Engineer: A methionine sits on a helix at the binding site of our target, a GntR family transcriptional regulator from the Terrabacteria group.

The target is: MIQISYKDSRPIHEQVEDGIRRLVVSGALVPGEQLPSVRELASTLAINPNTIARAYRELEMQGYVCKVAGKGSFVSEGVPDDHQRITDLRSAFDEIATELLYLGIDLAALKKQLDKLACAMGGEGQND

The starting nanobody is: QVQLQESGGGLVQAGGSLRLSCAASGTSFRISSFGWYRQAPGKERELVAGIDSGGRTNYADSVKGRFTISRDNAKNTVYLQMNSLKPEDTAVYYCAVFRPSYASGSDDNEYWGQGTQVTVSS

The two are predicted to dock like this:
Amino acid sequence: MIQISYKDSRPIHEQVEDGIRRLVVSGALVPGEQLPSVRELASTLAINPNTIARAYRELEMQGYVCKVAGKGSFVSEGVPDDHQRITDLRSAFDEIATELLYLGIDLAALKKQLDKLACAMGGEGQND
Amino acid sequence: QVQLQESGGGLVQAGGSLRLSCAASGTSFRISSFGWYRQAPGKERELVAGIDSGGRTNYADSVKGRFTISRDNAKNTVYLQMNSLKPEDTAVYYCAVFRPSYASGSDDNEYWGQGTQVTVSS
Repeated sequence: MIQISYKDSRPIHEQVEDGIRRLVVSGALVPGEQLPSVRELASTLAINPNTIARAYRELEMQGYVCKVAGKGSFVSEGVPDDHQRITDLRSAFDEIATELLYLGIDLAALKKQLDKLACAMGGEGQND
Repeated sequence: QVQLQESGGGLVQAGGSLRLSCAASGTSFRISSFGWYRQAPGKERELVAGIDSGGRTNYADSVKGRFTISRDNAKNTVYLQMNSLKPEDTAVYYCAVFRPSYASGSDDNEYWGQGTQVTVSS
């Protein structure tokens, strides 16, 4: 079940995307299963249909969902798992962080930036 | 802010090849996912190929085995190599980016290029 929190710091479309992605990766939505239409899901969640459409487009581009003309949207075959995505992102982070350190960015500043990002995402405080 | 510039379109005979390029600026290229879409006259825009930040790709069934999406993080550029082109591949091809928005409450994470025309003659 996808749940939307208006107190979550993340945009609504990102919450929809993450919710569907987690259902697909966990197997709660199986490959080949039809997703609700944009209108149906928007009605169920009481949010703008354009927000759902945007979420579906991003999931499609990432390979979690496929659109079949005239038939709707379906869970893709061979869906990527979160472990590989985390590994890829960690590698990219290491490359970027290494270059920043090489260019002379202070280590304490990078740590502080990570603390700010974590706070903003976790809802532990206001980060205005 | 985010700008996507497509190039490499043109007129080609059936069976030929083209390579499309999408130069990206104003975005965190390394952590972004990119896609190529196309729209033929009278038809809806459709996904052709996608590539995530780690280089994982996916393709529409209609282009599997003929098209290859790739990315060059050093040049901030995404490519679409199109081989064995068919007249039904004729369309305007668009580059799109979806970027994660970890530190922002903004909904602006989806950006599109202007499009480049690909015409495949029989």

Analyst: That is the target's Met61, beside the binder's Leu47 and Phe98. Numbering is sequential along each chain, not by antibody convention. All structures and binding changes here are computed, with none measured.

Engineer: What about G35S, S101Y and E110Y? Gly35 grazes the target's Met61, Ser101 its Glu14, and Glu110 salt-bridges its Arg57.

Analyst: The variant ranks worse and has no reliable pose. Losing the charge pair may contribute, but the replacements can't be separated.

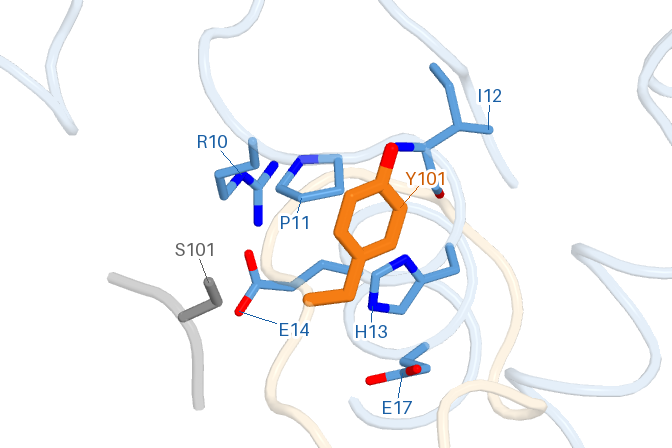
S101Y overlaid on the earlier pose near the target's His13 and Glu14, with the old side chain gray, the new orange and target residues blue. These views use one predicted model apiece and draw its polar contacts as dashes; some don't hold up in repeat predictions, and the text doesn't count them.

Engineer: And F98W with S106K? Phe98 rests against the target's Arg57, Glu58 and Met61, while Ser106 brushes its Pro11.

Analyst: That is computed to be unfavorable, with uncertain placement. Tryptophan may be too large here, though the lysine could be responsible.

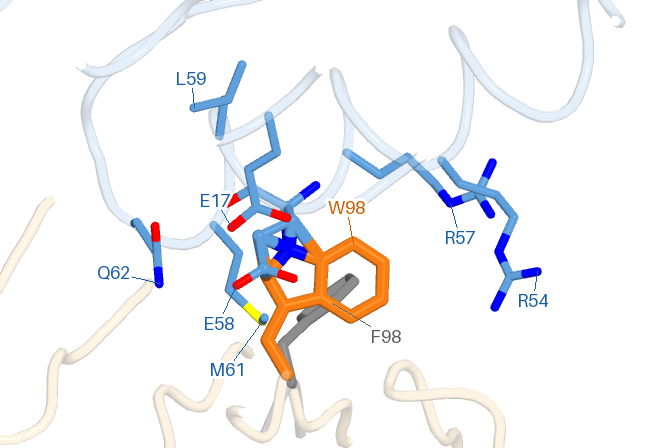
F98W by the target's Arg57, Glu58 and Met61.

Engineer: Take G50M and R56V. Gly50 skims the target's Met61; Arg56 meets its Pro80 and salt-bridges its Asp88.

Analyst: Predicted binding is weaker and the pose unclear, so the starting sequence stays. Valine cannot keep that bridge, and methionine may crowd the interface.

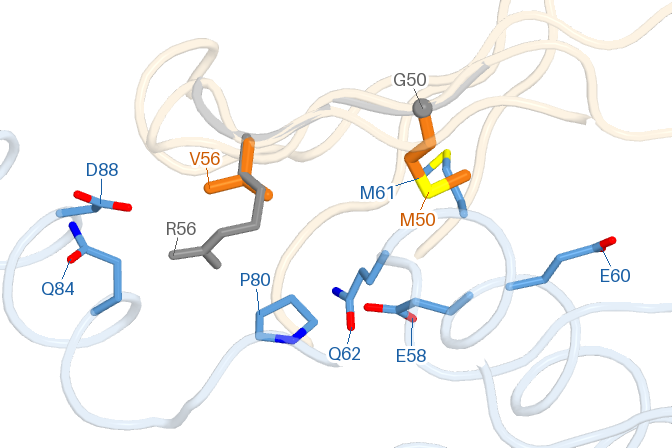
R56V and G50M overlaid on the earlier pose near the target's Met61 and Asp88.

Engineer: How about S33I and S53Q? These serines lightly touch the target, Ser33 at Met61 and Gln62, Ser53 at Leu89.

Analyst: This ranks better and becomes the parent sequence. Both longer side chains settle against those same neighbors, and Phe98 gains the target's Arg54. Together they probably fill empty space.

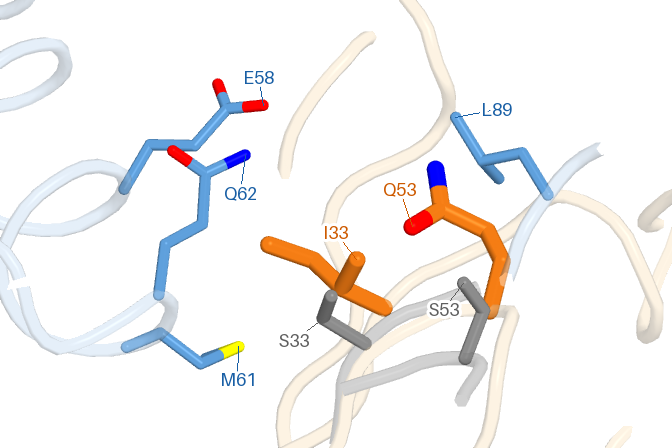
S33I and S53Q by the target's Met61, Gln62 and Leu89.

Engineer: What of D52L? Asp52 lies near the target's Asp88.

Analyst: It is predicted to bind more tightly and carries forward. Leu52 lies against Asp88, probably relieving repulsion between negative charges. Gln53 reaches the target's Ala92 and Arg56 its Gln84, although Leu47, Asn58 and Phe98 give up some contact.

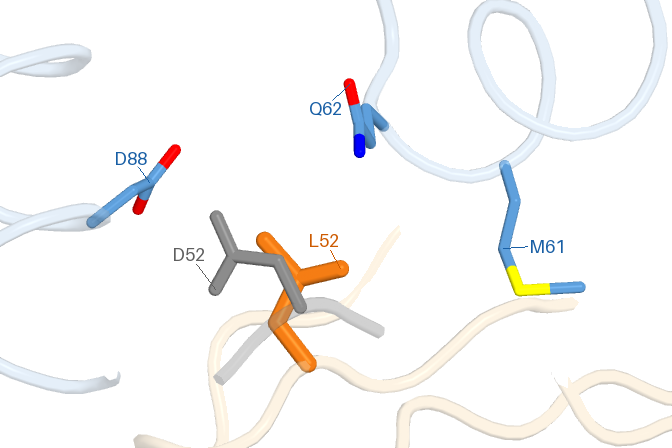
D52L beside the target's Asp88.

Engineer: Consider I31L, I33T and A96I. Ile31 meets the target's Glu95 and Ile96, Ile33 its Met61, and Ala96 nothing consistently.

Analyst: The combination is computed to be favorable, giving a new parent sequence. Leu31 adds the target's Ala92, Thr33 keeps Met61, and the binder's Ile96 grazes it. In the framework, Leu47 regains Met61, while Tyr37 meets the target's Arg57 and hydrogen-bonds to its Glu60. The fit seems closer, though no single replacement can be credited.

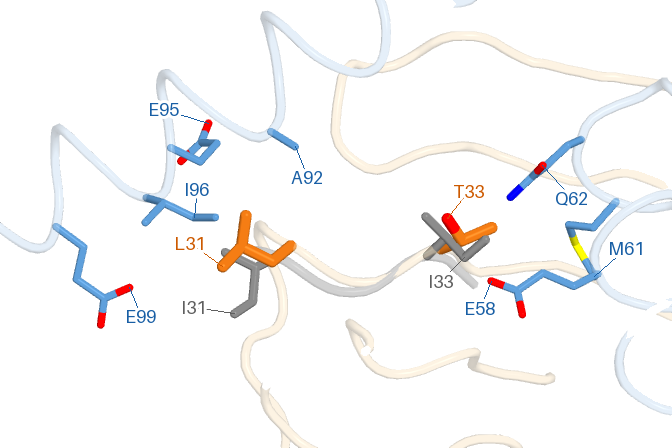
I31L and I33T by the target's Met61, Ala92 and Ile96.

Engineer: And L31Y with G105F? Leu31 covers the target's Ala92, Glu95 and Ile96; Gly105 has no lasting partner.

Analyst: That ranks worse. Tyr31 trades Ala92 for the target's Glu99, Phe105 finds no partner, and CDR2 loses contacts with the target's Asp88 and Pro80. The ring may shift the binder.

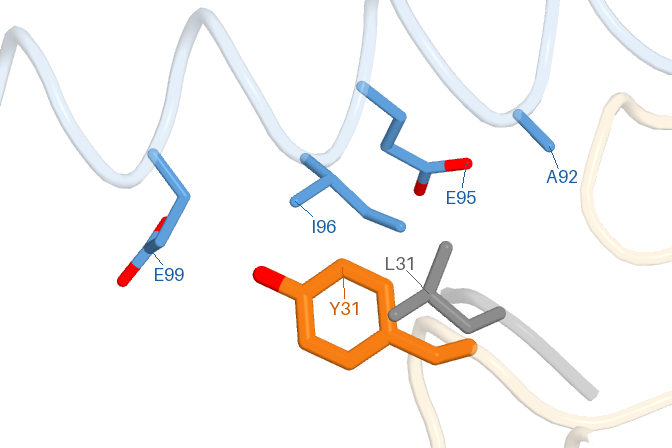
L31Y by the target's Ala92, Ile96 and Glu99.

Engineer: What about R30A and Q53S? Arg30 salt-bridges the target's Glu95; Gln53 meets its Ala92 and hydrogen-bonds to its Asp88 backbone.

Analyst: The ranking is essentially unchanged, so the parent sequence stays. Ala30 only brushes Glu95, and Ser53 Ala92. The lost polar bonds may be worth little in competition with water.

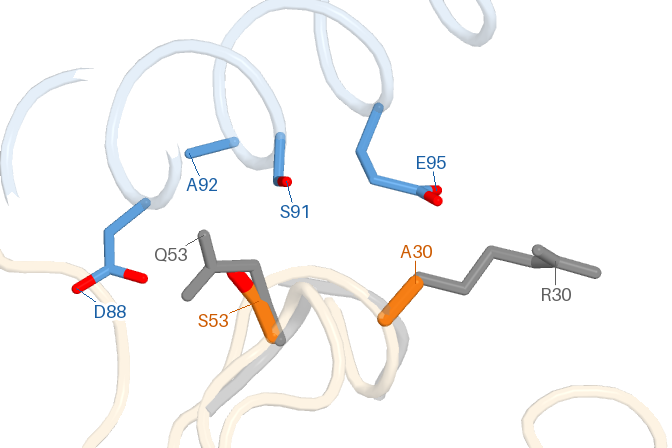
Q53S and R30A by the target's Asp88, Ala92 and Glu95.

Engineer: Take L31W and E110S. Leu31 sits on the target's Ala92, Glu95 and Ile96; Glu110 touches its Arg54 and salt-bridges its Arg57.

Analyst: Predicted binding is far weaker. Trp31 also swaps Ala92 for Glu99, CDR2 contacts slip again, and Ser110 offers Arg57 only a hydrogen bond. Both bulk and lost charge could matter.

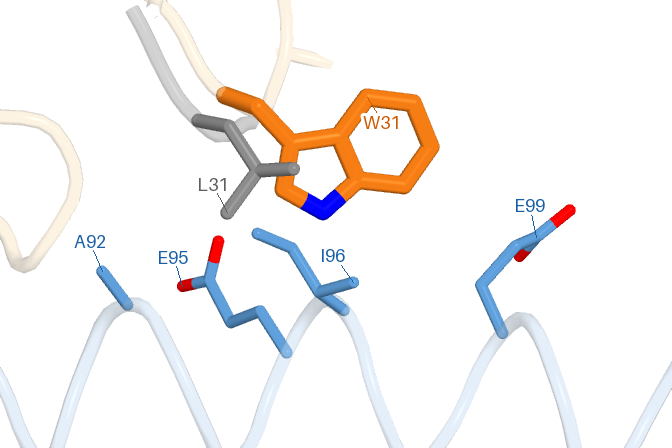
L31W by the target's Ala92, Ile96 and Glu99.

Engineer: And L31Y with G50Y, replacing that same leucine and the glycine skimming the target's Met61?

Analyst: It ranks far worse, without a dependable pose. The earlier Tyr31 variant keeps one, so suspicion falls on crowding by Tyr50.

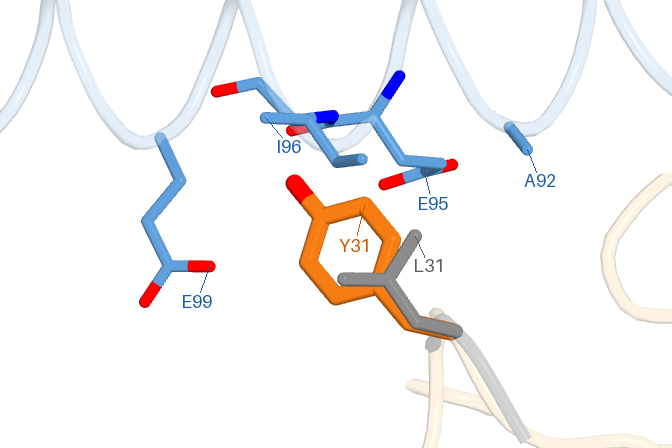
L31Y overlaid on the earlier pose near the target's Ala92 and Ile96.

Engineer: How does Q53I fare? Gln53 has its hydrogen bond to the target's Asp88 backbone and its Ala92 contact.

Analyst: It is computed to be about neutral and isn't kept. Ile53 leans on the target's Ala92 and Glu95, perhaps offsetting the lost bond and contacts shed by Tyr37, Leu52 and Arg56.

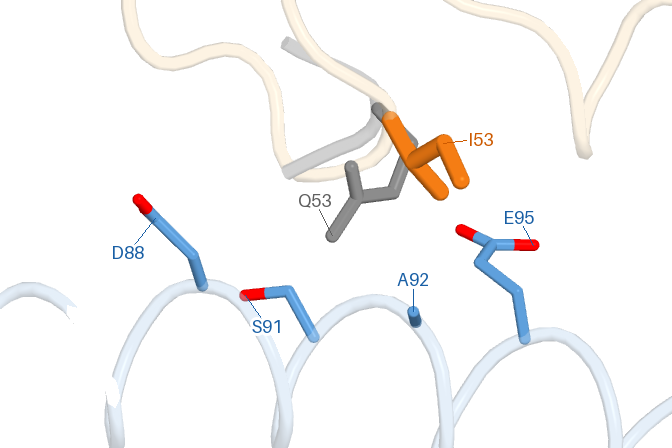
Q53I by the target's Asp88, Ala92 and Glu95.

Engineer: What of G50L and S106I? Gly50 grazes the target's Met61, and Ser106 its Pro11 and His13.

Analyst: The pair is computed to be strongly unfavorable, with no settled placement. Again a side chain at binder position 50 may lack room, though Ile106 could contribute.

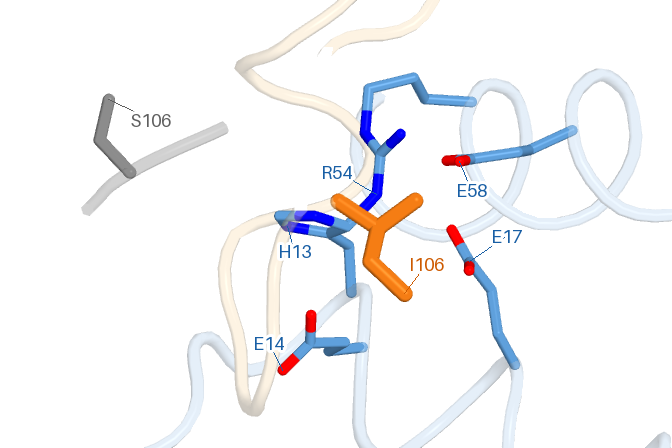
S106I overlaid on the earlier pose near the target's His13 and Glu14.

Engineer: Consider G50Y, L52S and R56K. Gly50 borders the target's Met61, and Leu52 its Gln62 and Asp88. Arg56 touches its Pro80, salt-bridges Asp88 and hydrogen-bonds to the Gln62 backbone.

Analyst: The variant ranks far worse and its pose is unresolved. Possible crowding aside, serine offers less surface than leucine, and lysine keeps arginine's charge but not its hydrogen-bonding geometry.

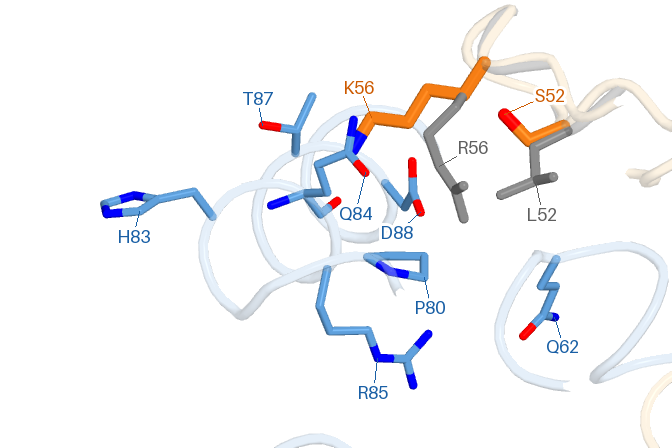
R56K and L52S overlaid on the earlier pose near the target's Gln62, Pro80 and Asp88.

Engineer: And G35A alone? Gly35 just reaches the target's Met61.

Analyst: It is predicted to bind more weakly. Ala35 presses against Met61, but Tyr37 and Leu47 lose that residue, and Leu52 loses the target's Gln62. Even a methyl group seems to take space the methionine needs.

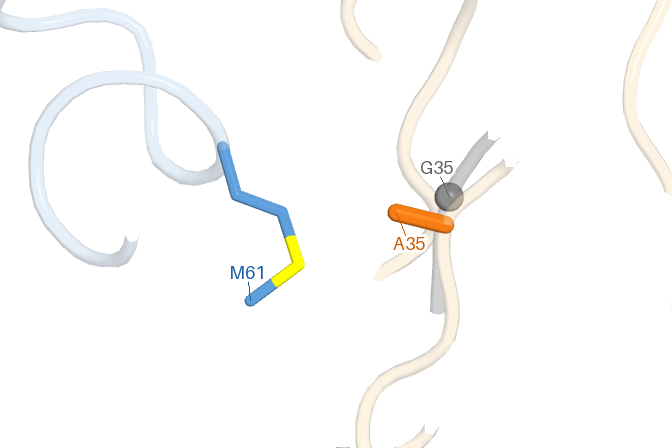
G35A beside the target's Met61.

Engineer: Take R30Y, Q53K and N58M. Arg30 pairs with the target's Glu95, and Gln53 contacts its Asp88 and Ala92. Asn58 meets its Gly63 and hydrogen-bonds to its Glu60 backbone.

Analyst: That ranks much worse. Tyr30 moves to the target's Glu99, Lys53 only skims Ala92 and Glu95, and Met58 turns to Met61. The binder's Arg71 now pairs with Glu95, but Leu31, Tyr37 and Leu52 each lose a partner. Since changes at 30 and 53 are tolerated earlier, losing Asn58's bond is a plausible but unproven cause.

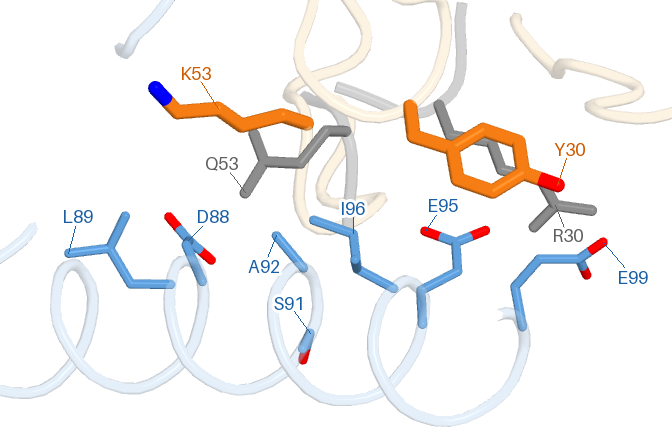
Q53K and R30Y by the target's Ala92, Glu95 and Glu99.

Engineer: What about Y102L? Tyr102 rests on the target's Ile96.

Analyst: Predicted binding hardly changes, and the tyrosine stays. Leu102 has no persistent partner, suggesting this contact is dispensable.

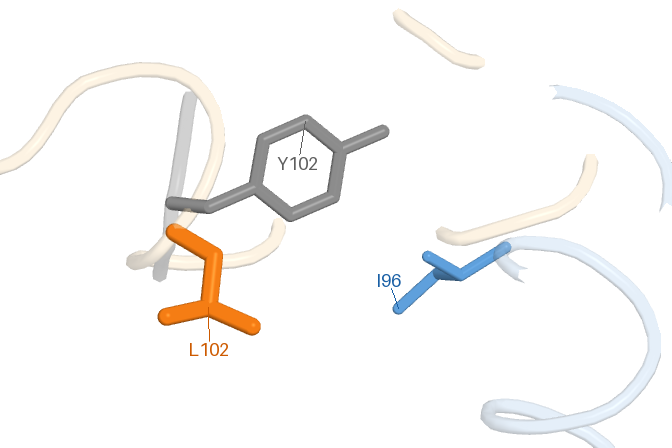
Y102L near the target's Ile96.

Engineer: And T33V, L52H and F98Y? Thr33 meets the target's Met61, Leu52 its Gln62 and Asp88, and Phe98 its Arg57, Glu58 and Met61.

Analyst: The result is computed to be very unfavorable. Val33 merely brushes Gln62, His52 loses Asp88, and Tyr98 leaves Arg57, hydrogen-bonding to the target's Glu14 and Glu17. Leu31, Gln53 and Asp107 lose contacts too. The hydroxyl may pull the ring out of place, though its effect isn't isolated.

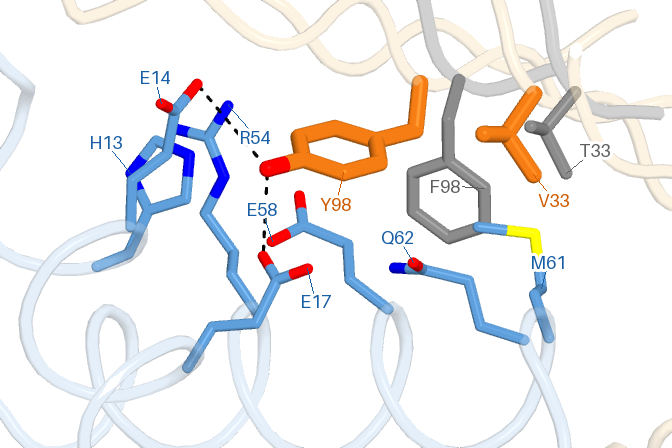
F98Y and T33V by the target's Glu14, Glu17, Met61 and Gln62.

Engineer: How about S101N? Ser101 hydrogen-bonds to the target's Glu14.

Analyst: It ranks about level and isn't adopted. Asn101 bonds to the target's His13 instead, apparently an even exchange.

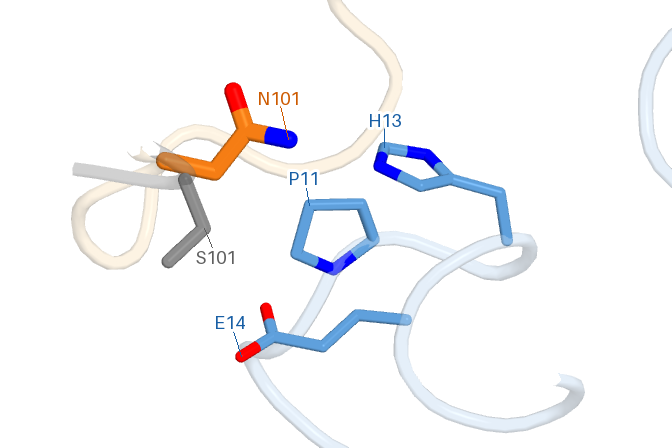
S101N by the target's His13 and Glu14.

Engineer: Which design is best overall?

Analyst: The parent sequence carrying I31L, S33T, D52L, S53Q and A96I. It ranks far better than the start, with moderate confidence in its predicted interface.

Its sequence is: QVQLQESGGGLVQAGGSLRLSCAASGTSFRLSTFGWYRQAPGKERELVAGILQGGRTNYADSVKGRFTISRDNAKNTVYLQMNSLKPEDTAVYYCIVFRPSYASGSDDNEYWGQGTQVTVSS

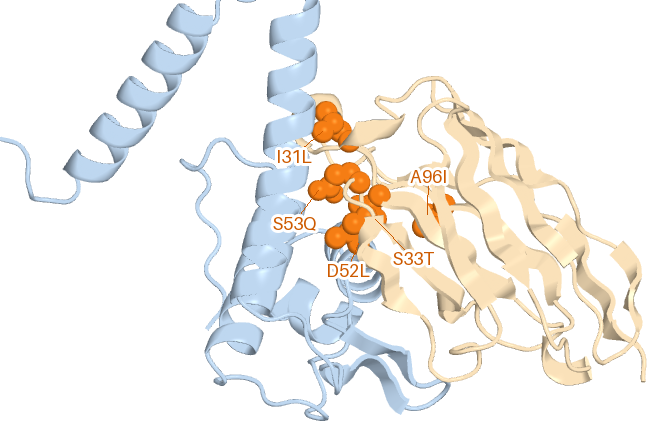
The whole final complex, with the target pale blue, the binder pale orange and side chains that differ from the start as orange spheres.

Engineer: So what does this target want?

Analyst: The predictions favor surrounding its Met61 with the binder's Thr33, Tyr37, Leu47 and Phe98, while glycines at 35 and probably 50 leave room. Near the target's Asp88, they favor nonpolar Leu52, with Arg56 supplying the opposite charge. Leucine at binder position 31 suits the target's Ala92 and Ile96. Glu110 and Asn58 seem worth keeping for their bonds to the target's Arg57 and Glu60, though neither is changed alone. Binder positions 30, 53, 101 and 102 tolerate some substitution. Avoid an acid at 52 and enlarging 35; on evidence from combined replacements, also avoid bulk at 50, aromatic rings at 31 and larger rings at 98.